# Design review: a helical minibinder for a CYTH domain-containing protein

The starting design is a 64-residue minibinder that lays two helices against a CYTH domain-containing protein from Caulobacteraceae. All structures and binding effects described here are computed, not measured.

Target sequence: MAASSHREIERKFLVRHDGWRAQVVGEPVVMRAGYVSRRKEASIRVRFEGEAAILTLKGQAIDPEGRERPEFNIPIPADQGAAILESGMVDGGVIRKTRYRVQVGESLFEVDEFEHPRAGLVLAEIELPSADADFERPDWLGEEVTADGRYSNAMIAGEA

Starting design: MLVEILDSLLRFLEKQHERLERRIREAEAAGDRDRAEFYRSAYAGNAEHRGTLRNLRDFLREQQ

The predicted pose of the binder on its target:
């Protein structure tokens, strides 16, 4: 089993308005996700990206700002993913959201529009080579919430 | 097949568990409280991952 790629930094933002919709590229992906463990130091999640099921383990952040975390993503059979999501092992609820790829100049954002829980919540994420790397800041990009645990998917799953 | 993948992942996490124990001991010996606490948190997370993965594996075995 290969270790994940190094030096991938994710920054997360609130979204001020829906101007991002004009900059969407490619097809959106409907996602369903349930946590077998919601603990931030040791999260375990099954997520469907369309029809593909993925088991994800996410560990403790290795920097004080919470921007870089060890992560294992393992494709799993869809029927076993569904069995897990339908089991009593899921902690909290099953998140449903749609992910859009949004191109702003040379910057590619992933914009998540939540259906459940937190209907109407929109979060924008960007992956960077370093924490201080430059990126385009469109006027629809709002407050940075990278280190705000209230906007982690694990905490949002708990609101169901 | 998923059970076999989970077994491989469990073996990997066992090795990381041992490494974290060593790092905790080294940090404590150096008097580096902040680093020791950081590794202890990672150690607890590793243990939680392993426990939950074992439960998941047992669940999948019962589906067969």
């Amino acid at each position: 089993m290969a270790a994940s790629s190094h030096r991938e930094i994710e920054r997360k933002f609130l979204v001020r308005h829906d101007g991002w919709r004009a900059q969407v590229v490619g097809e959106p992906v409907v996602m369903r996700a349930g946590y077998v463990s919601r603990r931030k130091e040791a999260s375990i999640r099954v997520r469907f990206e369309g029809e593909a099921a993925i088991l994800t383990l996410k560990g403790q952040a290795i920097d004080p700002e919470g921007r870089e975390r060890p992560e294992f993503n393992i494709p799993i059979p869809a029927d076993q993913g569904a069995a897990i999501l339908e089991s009593g092992m899921v902690d909290g609820g099953v998140i449903r959201k749609t992910r859009y790829r949004v191109q702003v100049g040379e910057s590619l954002f992933e914009v998540d529009e939540f259906e459940h829980p937190r209907a109407g919540l929109v979060l924008a994420e960007i992956e960077l080579p370093s924490a201080d790397a430059d990126f385009e800041r469109p006027d629809w990009l709002g407050e940075e919430v990278t280190a705000d645990g209230r906007y982690s998917n694990a905490m949002i799953a708990g609101e169901a | 097949m998923l059970v076999e993948i989970l077994d491989s992942l469990l073996r990997f996490l066992e090795k990381q568990h041992e490494r974290l124990e060593r790092r905790i001991r080294e940090a404590e010996a150096a008097g580096d409280r902040d680093r020791a606490e950081f590794y202890r948190s990672a150690y607890a997370g590793n243990a939680e991952h392993r426990g939950t993965l074992r439960n998941l594996r047992d669940f999948l075995r019962e589906q067969q």

The binder's first helix rests Leu2, Ile5, Leu9 and Phe12 on a surface that includes target Leu57, Phe72, Ile74 and Ile76. Its second helix runs from Phe38, on the target loop around Ile62, past His49 and Leu53, on target strand residues Ile44 and Leu57, to Leu56 and Phe59, near target Ile84 and Met89. This is the first working design.

## Trial 1: Leu9→Ile/Phe38→Tyr/Phe59→Leu/Leu60→Arg

Leu9 touches target Met1 and Leu57, Phe38 target Ala61 and Ile62, and Leu60 target Gln80. Phe59 covers target Ala83, Ile84, Ser87 and Met89. The variant's predicted affinity comes out behind the working design's.

The binder sits differently: Tyr38 and Arg60 hydrogen-bond to the backbones of target His6 and Ser87, respectively, while Leu59 has no lasting contact. The new bonds apparently do not repay the lost packing.

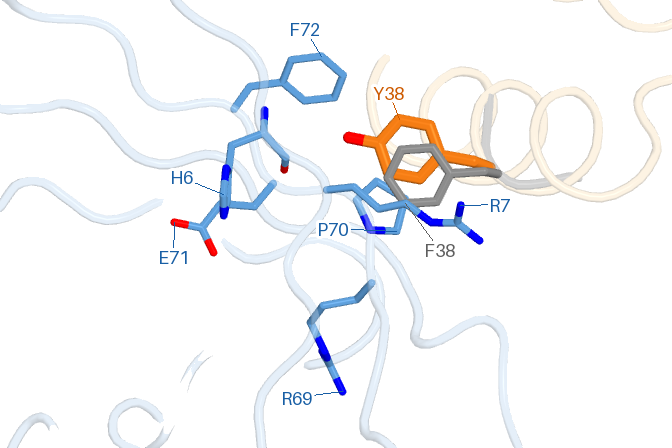
Phe38→Tyr near target His6, Arg7 and Pro70, with the old binder laid onto the new pose (old side chain gray, new orange, target residues blue). Only one of the repeated predictions is pictured each time, with dashes for its possible hydrogen bonds; only those that persist from model to model count as bonds in the text.

## Trial 2: Phe38→Trp

Phe38 rests on target Ala61 and Ile62. For predicted binding, this replacement is neutral. The larger ring spans target Gln60 through Pro64, but binder Ser41 loses its hydrogen bond to target Gln60, which may offset the added coverage.

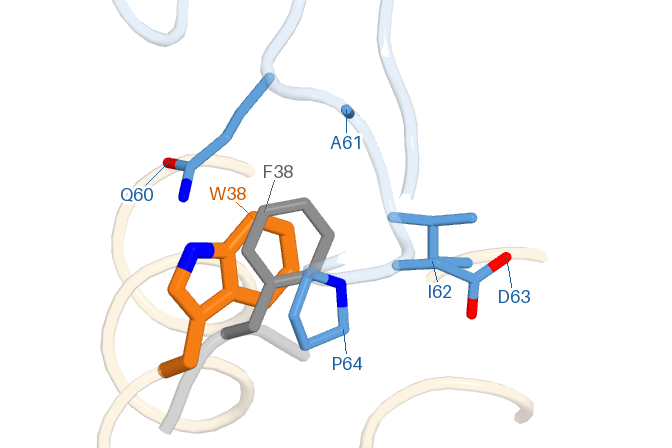
Phe38→Trp beside target Gln60 through Pro64.

## Trial 3: Phe38→Met/Ala42→Tyr/Thr52→Tyr/Leu53→Tyr

Phe38 lies on the target loop, and binder Ala42 grazes target Gln60. Thr52 meets target Val36 and Ile44, and Leu53 target Ile44 and Leu57. The modelled bond with the target is far weaker than in the working design. No reliable placement emerges, perhaps because three tyrosines crowd a face fitted by smaller residues.

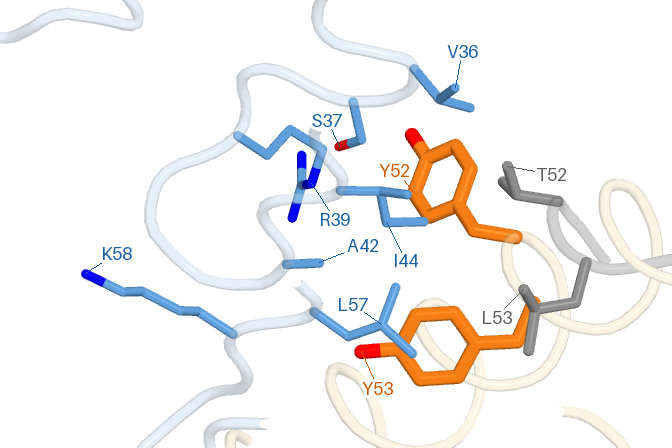
Thr52→Tyr/Leu53→Tyr with target Val36, Ile44 and Leu57.

## Trial 4: Leu2→Met/Leu9→Ile/Phe38→Glu

Leu2 touches target Ile76 and Gln80, Leu9 target Met1 and Leu57, and Phe38 target Ala61 and Ile62. Following these replacements, the binder is expected to bind much less tightly. Its position is uncertain, leaving no contacts to explain the drop.

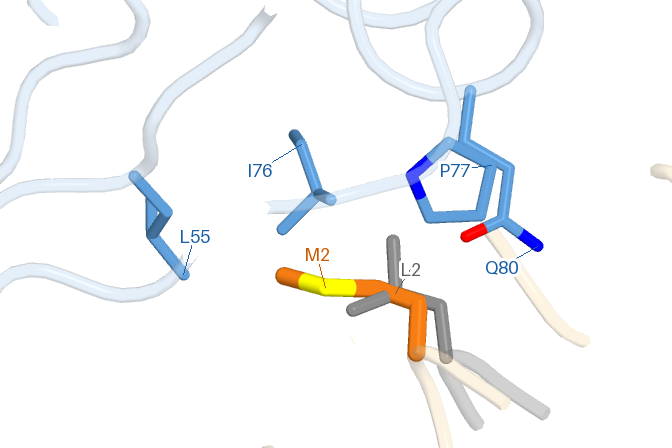
Leu2→Met with target Ile76 and Gln80.

## Trial 5: Gly45→Ile

Gly45, in the second helix, only brushes target Glu41 and Ala42. The variant's predicted affinity comes out far ahead, and it becomes the working design.

Ile45 packs against target Arg39 and Gln60, whose long side chains offer nonpolar stems. It probably fills a gap left by glycine and may also steady the helix. Elsewhere, binder Phe12 gains target Pro70, and binder Arg19 forms a salt bridge with target Glu68.

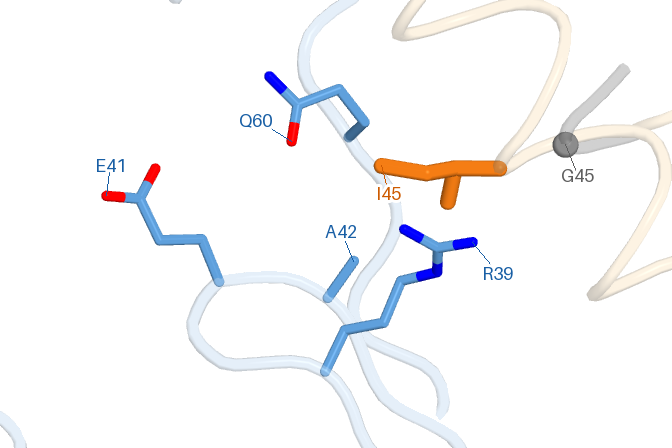
Gly45→Ile among target Arg39, Glu41, Ala42 and Gln60.

## Trial 6: Phe12→Trp/Phe38→Tyr/Leu53→Pro/Phe59→Gly

Phe12 sits on target Pro70 and Phe72, and Phe38 now on target Ile62 through Pro64. Leu53 and Phe59 hold their original sites. For predicted binding, the combination is strongly detrimental. The binder finds no convincing position. Proline and glycine both destabilize helices, so the second helix may suffer along with its packing.

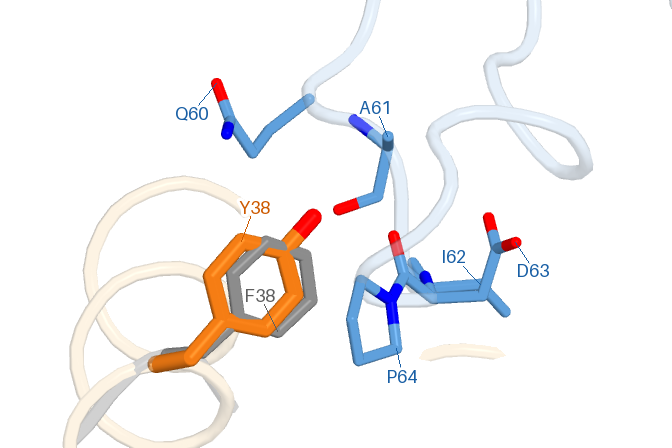
Phe38→Tyr near target Ile62 through Pro64, with the variant laid onto the earlier design's pose.

## Trial 7: Phe38→Leu/Tyr39→Ala/Glu48→Met

Phe38 and Tyr39 both touch target Pro64, while Glu48 hydrogen-bonds to target Ser37 and pairs with target Arg39. The computed bond is much weaker than in the working design, and the model cannot place the variant reliably. Removing a salt bridge and both rings on the loop together is a plausible cause.

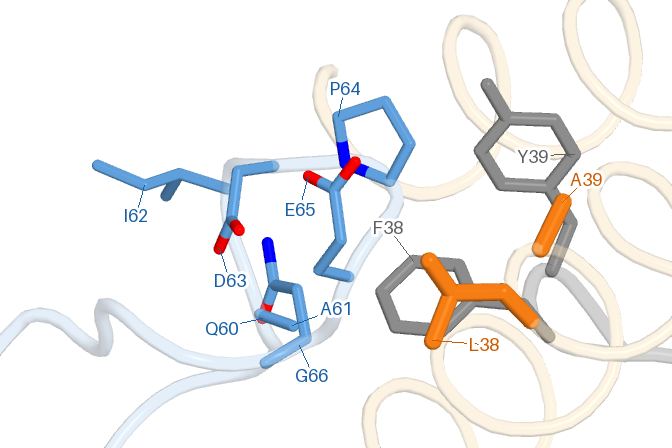
Phe38→Leu/Tyr39→Ala with target Ile62 through Pro64.

## Trial 8: Leu9→Val/Thr52→Lys/Leu60→Val/Gln63→Leu

Leu9 touches target Met1, Phe72 and Ile74, Thr52 target Val36 and Ile44, and Leu60 target Gln80 and Ile84. Gln63 hardly reaches target Ala83. Following these replacements, the binder is predicted to bind more tightly, and all four are carried forward.

Val9 meets target Leu57 and Phe72, and Leu63 lies against target Gln80 and Ala83, while Lys52 and Val60 make only glancing contact. Extra nonpolar cover on the target helix could contribute, but no replacement is tested alone.

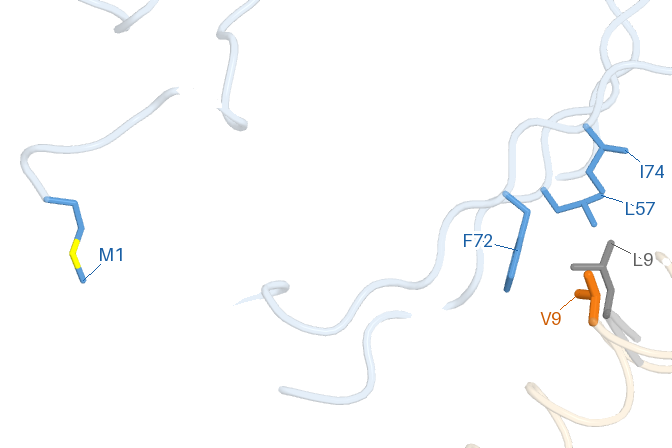
Leu9→Val with target Met1, Leu57, Phe72 and Ile74.

## Trial 9: Arg40→Gln

Arg40 has no persistent contact with the target. The variant's predicted affinity comes out even with the working design's. Gln40 makes no contact either, so this position appears to lie outside the interface.

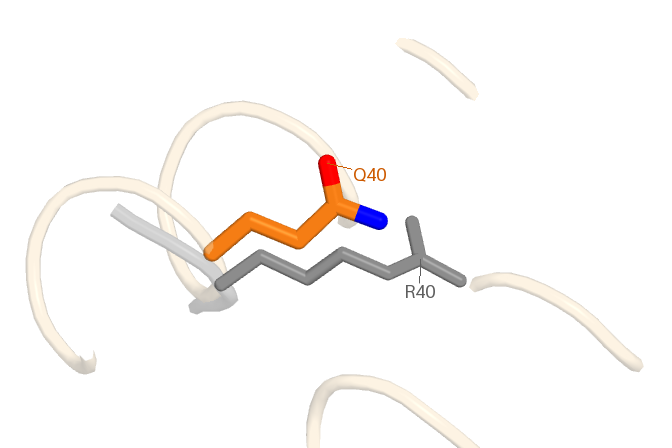
Arg40→Gln, with no target residue close enough to draw.

## Trial 10: Arg23→Tyr/Arg35→Leu/His49→Ala

Arg23 hydrogen-bonds to the backbone of target Ile62 and pairs with target Glu68, and Arg35 pairs with target Glu65. His49 rests on target Ala42, Ser43 and Ile44. For modelled binding, the set is neutral.

Leu35 gains target Pro64, while Tyr23 and Ala49 keep only faint contacts. The two salt bridges may be worth little, as is common where water competes for charges.

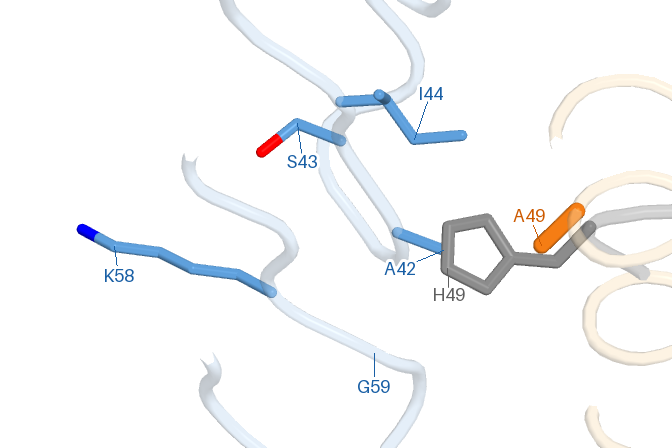
His49→Ala beside target Ala42, Ser43 and Ile44.

## Trial 11: Leu20→Gln/Arg23→Ile/Asn55→Lys/Leu63→Glu

Leu20 and Arg23 touch target Ile62, Asn55 grazes target Met89, and Leu63 covers target Gln80 and Ala83. The predicted bond is weaker than in the working design.

Gln20 hydrogen-bonds to target Gln60, but Ile23 loses contact, and Lys55 and Glu63 scarcely reach the target. Trading two packed leucines for polar residues is a likely cost.

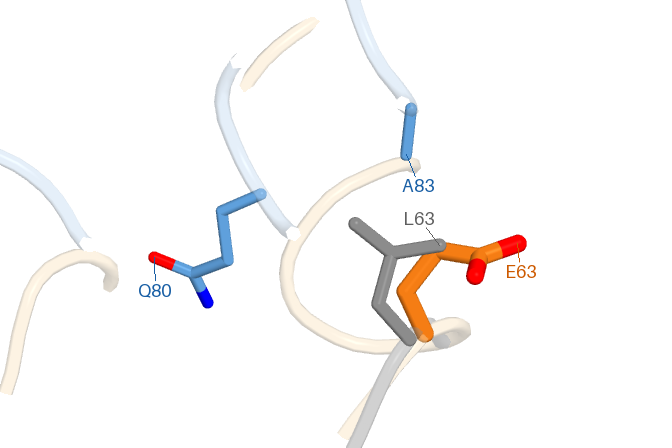
Leu63→Glu beside target Gln80 and Ala83.

## Trial 12: Ile45→Leu/Phe59→Leu/Leu63→Glu

Ile45 contacts target Arg39, Glu41 and Gln60, while Phe59 and Leu63 cover the target surface from Gln80 to Met89. Following these replacements, the binder is expected to bind far less tightly.

Leu45 keeps a similar footing, but Leu59 retains only target Ile84, and Glu63 only target Ala83. Thinner packing at this end is the likelier explanation.

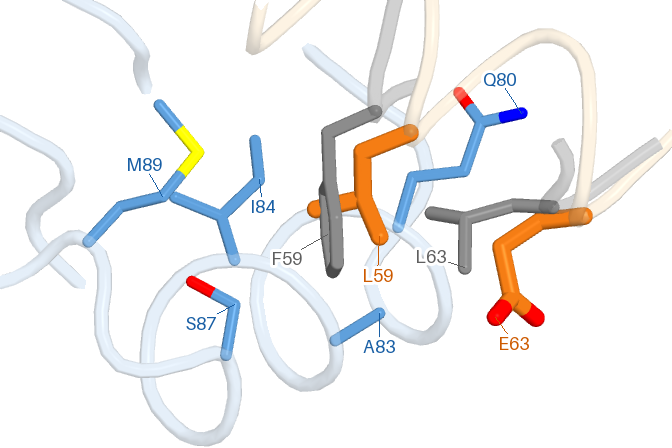
Phe59→Leu/Leu63→Glu with target Gln80, Ala83, Ile84, Ser87 and Met89.

## Trial 13: Leu2→Ile/Lys52→Ile/Phe59→Ala/Leu63→Val

Leu2 touches target Ile76, Lys52 skims target Ser37 and Ile44, and Phe59 and Leu63 lie on the target helix. The variant's computed affinity comes out far behind.

Ile2 keeps its contact, and Ile52 settles onto target Val36, Ser37 and Ile44. Ala59 and Val63, however, both lose the target, suggesting that side chains here need reach as well as hydrophobicity.

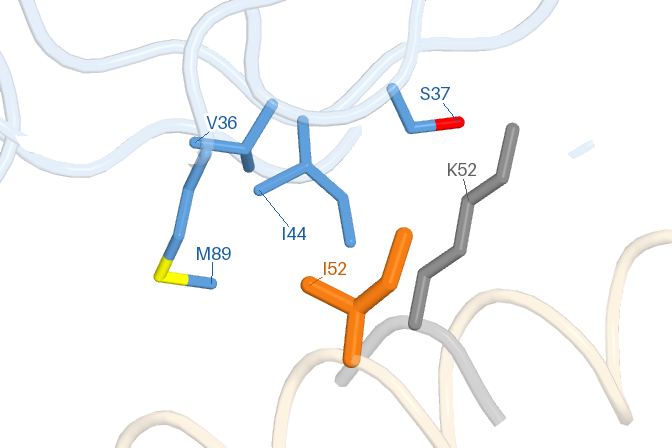
Lys52→Ile with target Val36, Ser37 and Ile44.

## Trial 14: Ile5→Lys/Arg23→Tyr/His49→Tyr

Ile5 touches target Ile74, Arg23 target Ile62 and Glu68, and His49 target Ala42 through Ile44. For predicted binding, the combination is beneficial, and it becomes the working design.

Tyr49 keeps the histidine's contacts, adds target Gly59, and hydrogen-bonds to the backbones of target Ser43 and Lys58. Lys5 adds target Met1, while Tyr23 only brushes target Ile62. A longer ring with a hydroxyl plausibly suits this site, though Tyr49's share is not isolated.

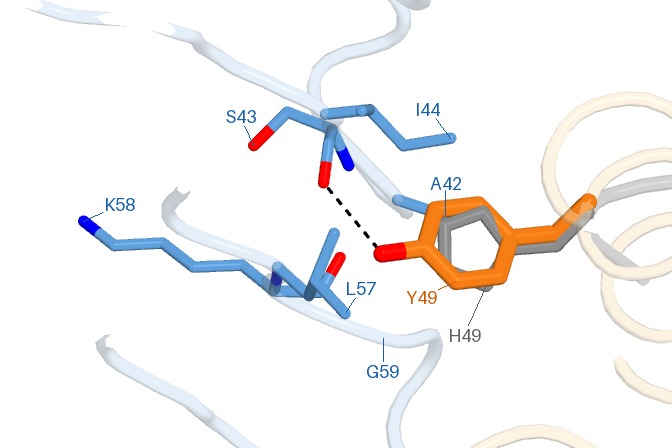
His49→Tyr among target Ser43, Ile44, Lys58 and Gly59.

## Trial 15: Phe12→Tyr/Phe38→Lys/Leu53→Asn

Phe12 rests on target Pro70 and Phe72, Phe38 on target Ile62 through Pro64, and Leu53 on target Leu57. The modelled bond is about as strong as in the working design.

Tyr12 preserves its packing, whereas Lys38 and Asn53 give up most of theirs. New contacts from the first helix to target Gln60 and Ile62 may compensate.

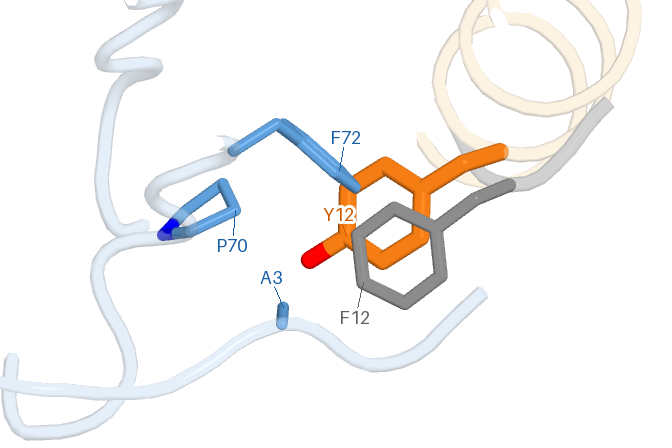
Phe12→Tyr beside target Pro70 and Phe72.

## Trial 16: Tyr39→Ser

Tyr39 leans on target Pro64. Following this replacement, the binder is predicted to bind about as tightly as the working design. Ser39 no longer holds the target, so this contact seems dispensable on its own.

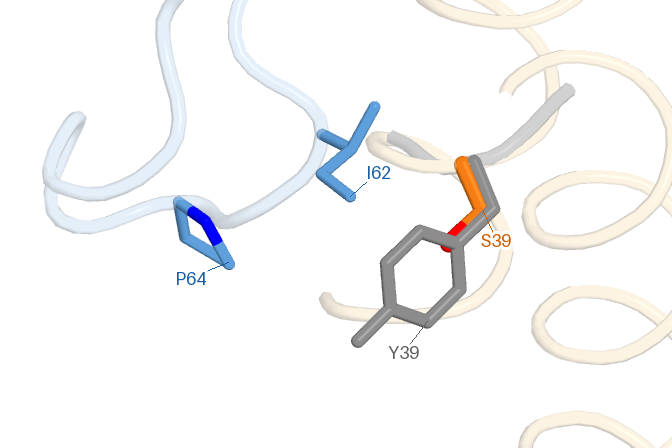
Tyr39→Ser near target Ile62 and Pro64.

## Trial 17: Lys5→Glu

Lys5 touches target Met1 and Ile74. The variant's predicted affinity comes out even. Glu5 still meets target Ile74, suggesting that the sign of the charge matters little and that the lysine's charge does not explain the gain in trial 14.

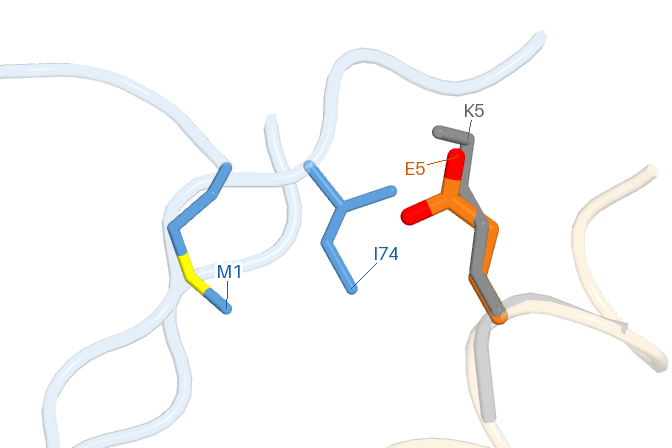
Lys5→Glu with target Met1 and Ile74.

## Trial 18: Asn55→Arg

Asn55 just reaches target Met89. For computed binding, the replacement is neutral. Arg55 is equally marginal, probably because this position lies at the edge of the interface.

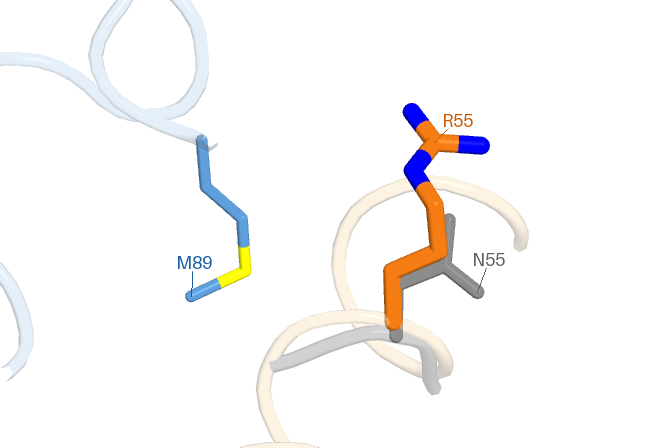
Asn55→Arg near target Met89.

## Trial 19: Glu4→Asp/Phe12→Val/Gln16→Asn

Glu4 has no lasting contact, Phe12 covers target Pro70 and Phe72, and Gln16 touches target Ile62. The predicted bond is about as strong as in the working design.

Asp4 stays clear, Asn16 keeps its contact, and Val12 loses most of the ring's packing. Binder Leu13 now meets target Pro70, possibly making up the difference.

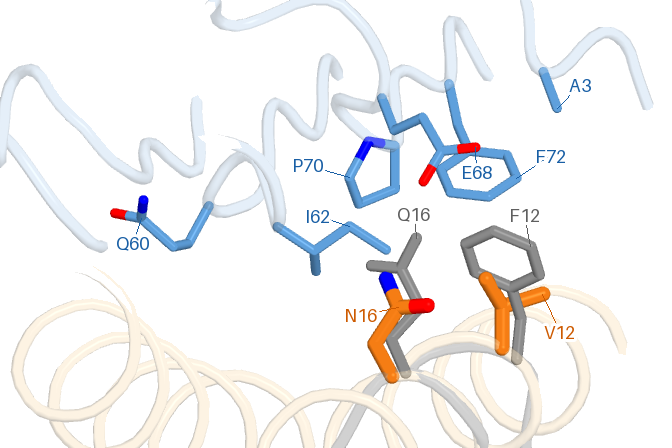
Gln16→Asn/Phe12→Val with target Ile62, Pro70 and Phe72.

## The final design

The best design is that of trial 14, which carries Ile5→Lys/Leu9→Val/Arg23→Tyr/Gly45→Ile/His49→Tyr/Thr52→Lys/Leu60→Val/Gln63→Leu. It is predicted to bind far better than the start, with a confidently modelled interface.

Final sequence: MLVEKLDSVLRFLEKQHERLERYIREAEAAGDRDRAEFYRSAYAINAEYRGKLRNLRDFVRELQ

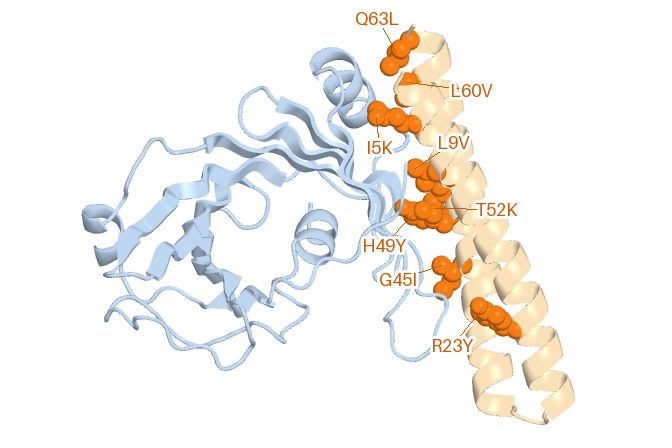
The final complex, with the target pale blue, the binder pale orange, and side chains that differ from the start as orange spheres.

## What this target wants

The predictions favor a well-filled second helix. The clearest evidence is for isoleucine at binder position 45, against target Arg39 and Gln60. They also favor designs with Tyr49 bonding to the target backbone, and with Phe59 and Leu63 covering the target helix. Every variant that replaces Phe59 or Leu63 fares worse, although always alongside other changes.

The final model also keeps nonpolar Leu2, Val9 and Leu56 on the target's hydrophobic surface, and Glu48 paired with target Arg39. Binder positions 5, 39, 40 and 55 accept the single replacements tried, and positions 12, 38 and 53 show some latitude in combination.

The predictions argue against glycine at 45 and, less directly, against shrinking 59, putting a short or acidic residue at 63, crowding 42, 52 and 53 with large rings, or placing helix breakers in the second helix.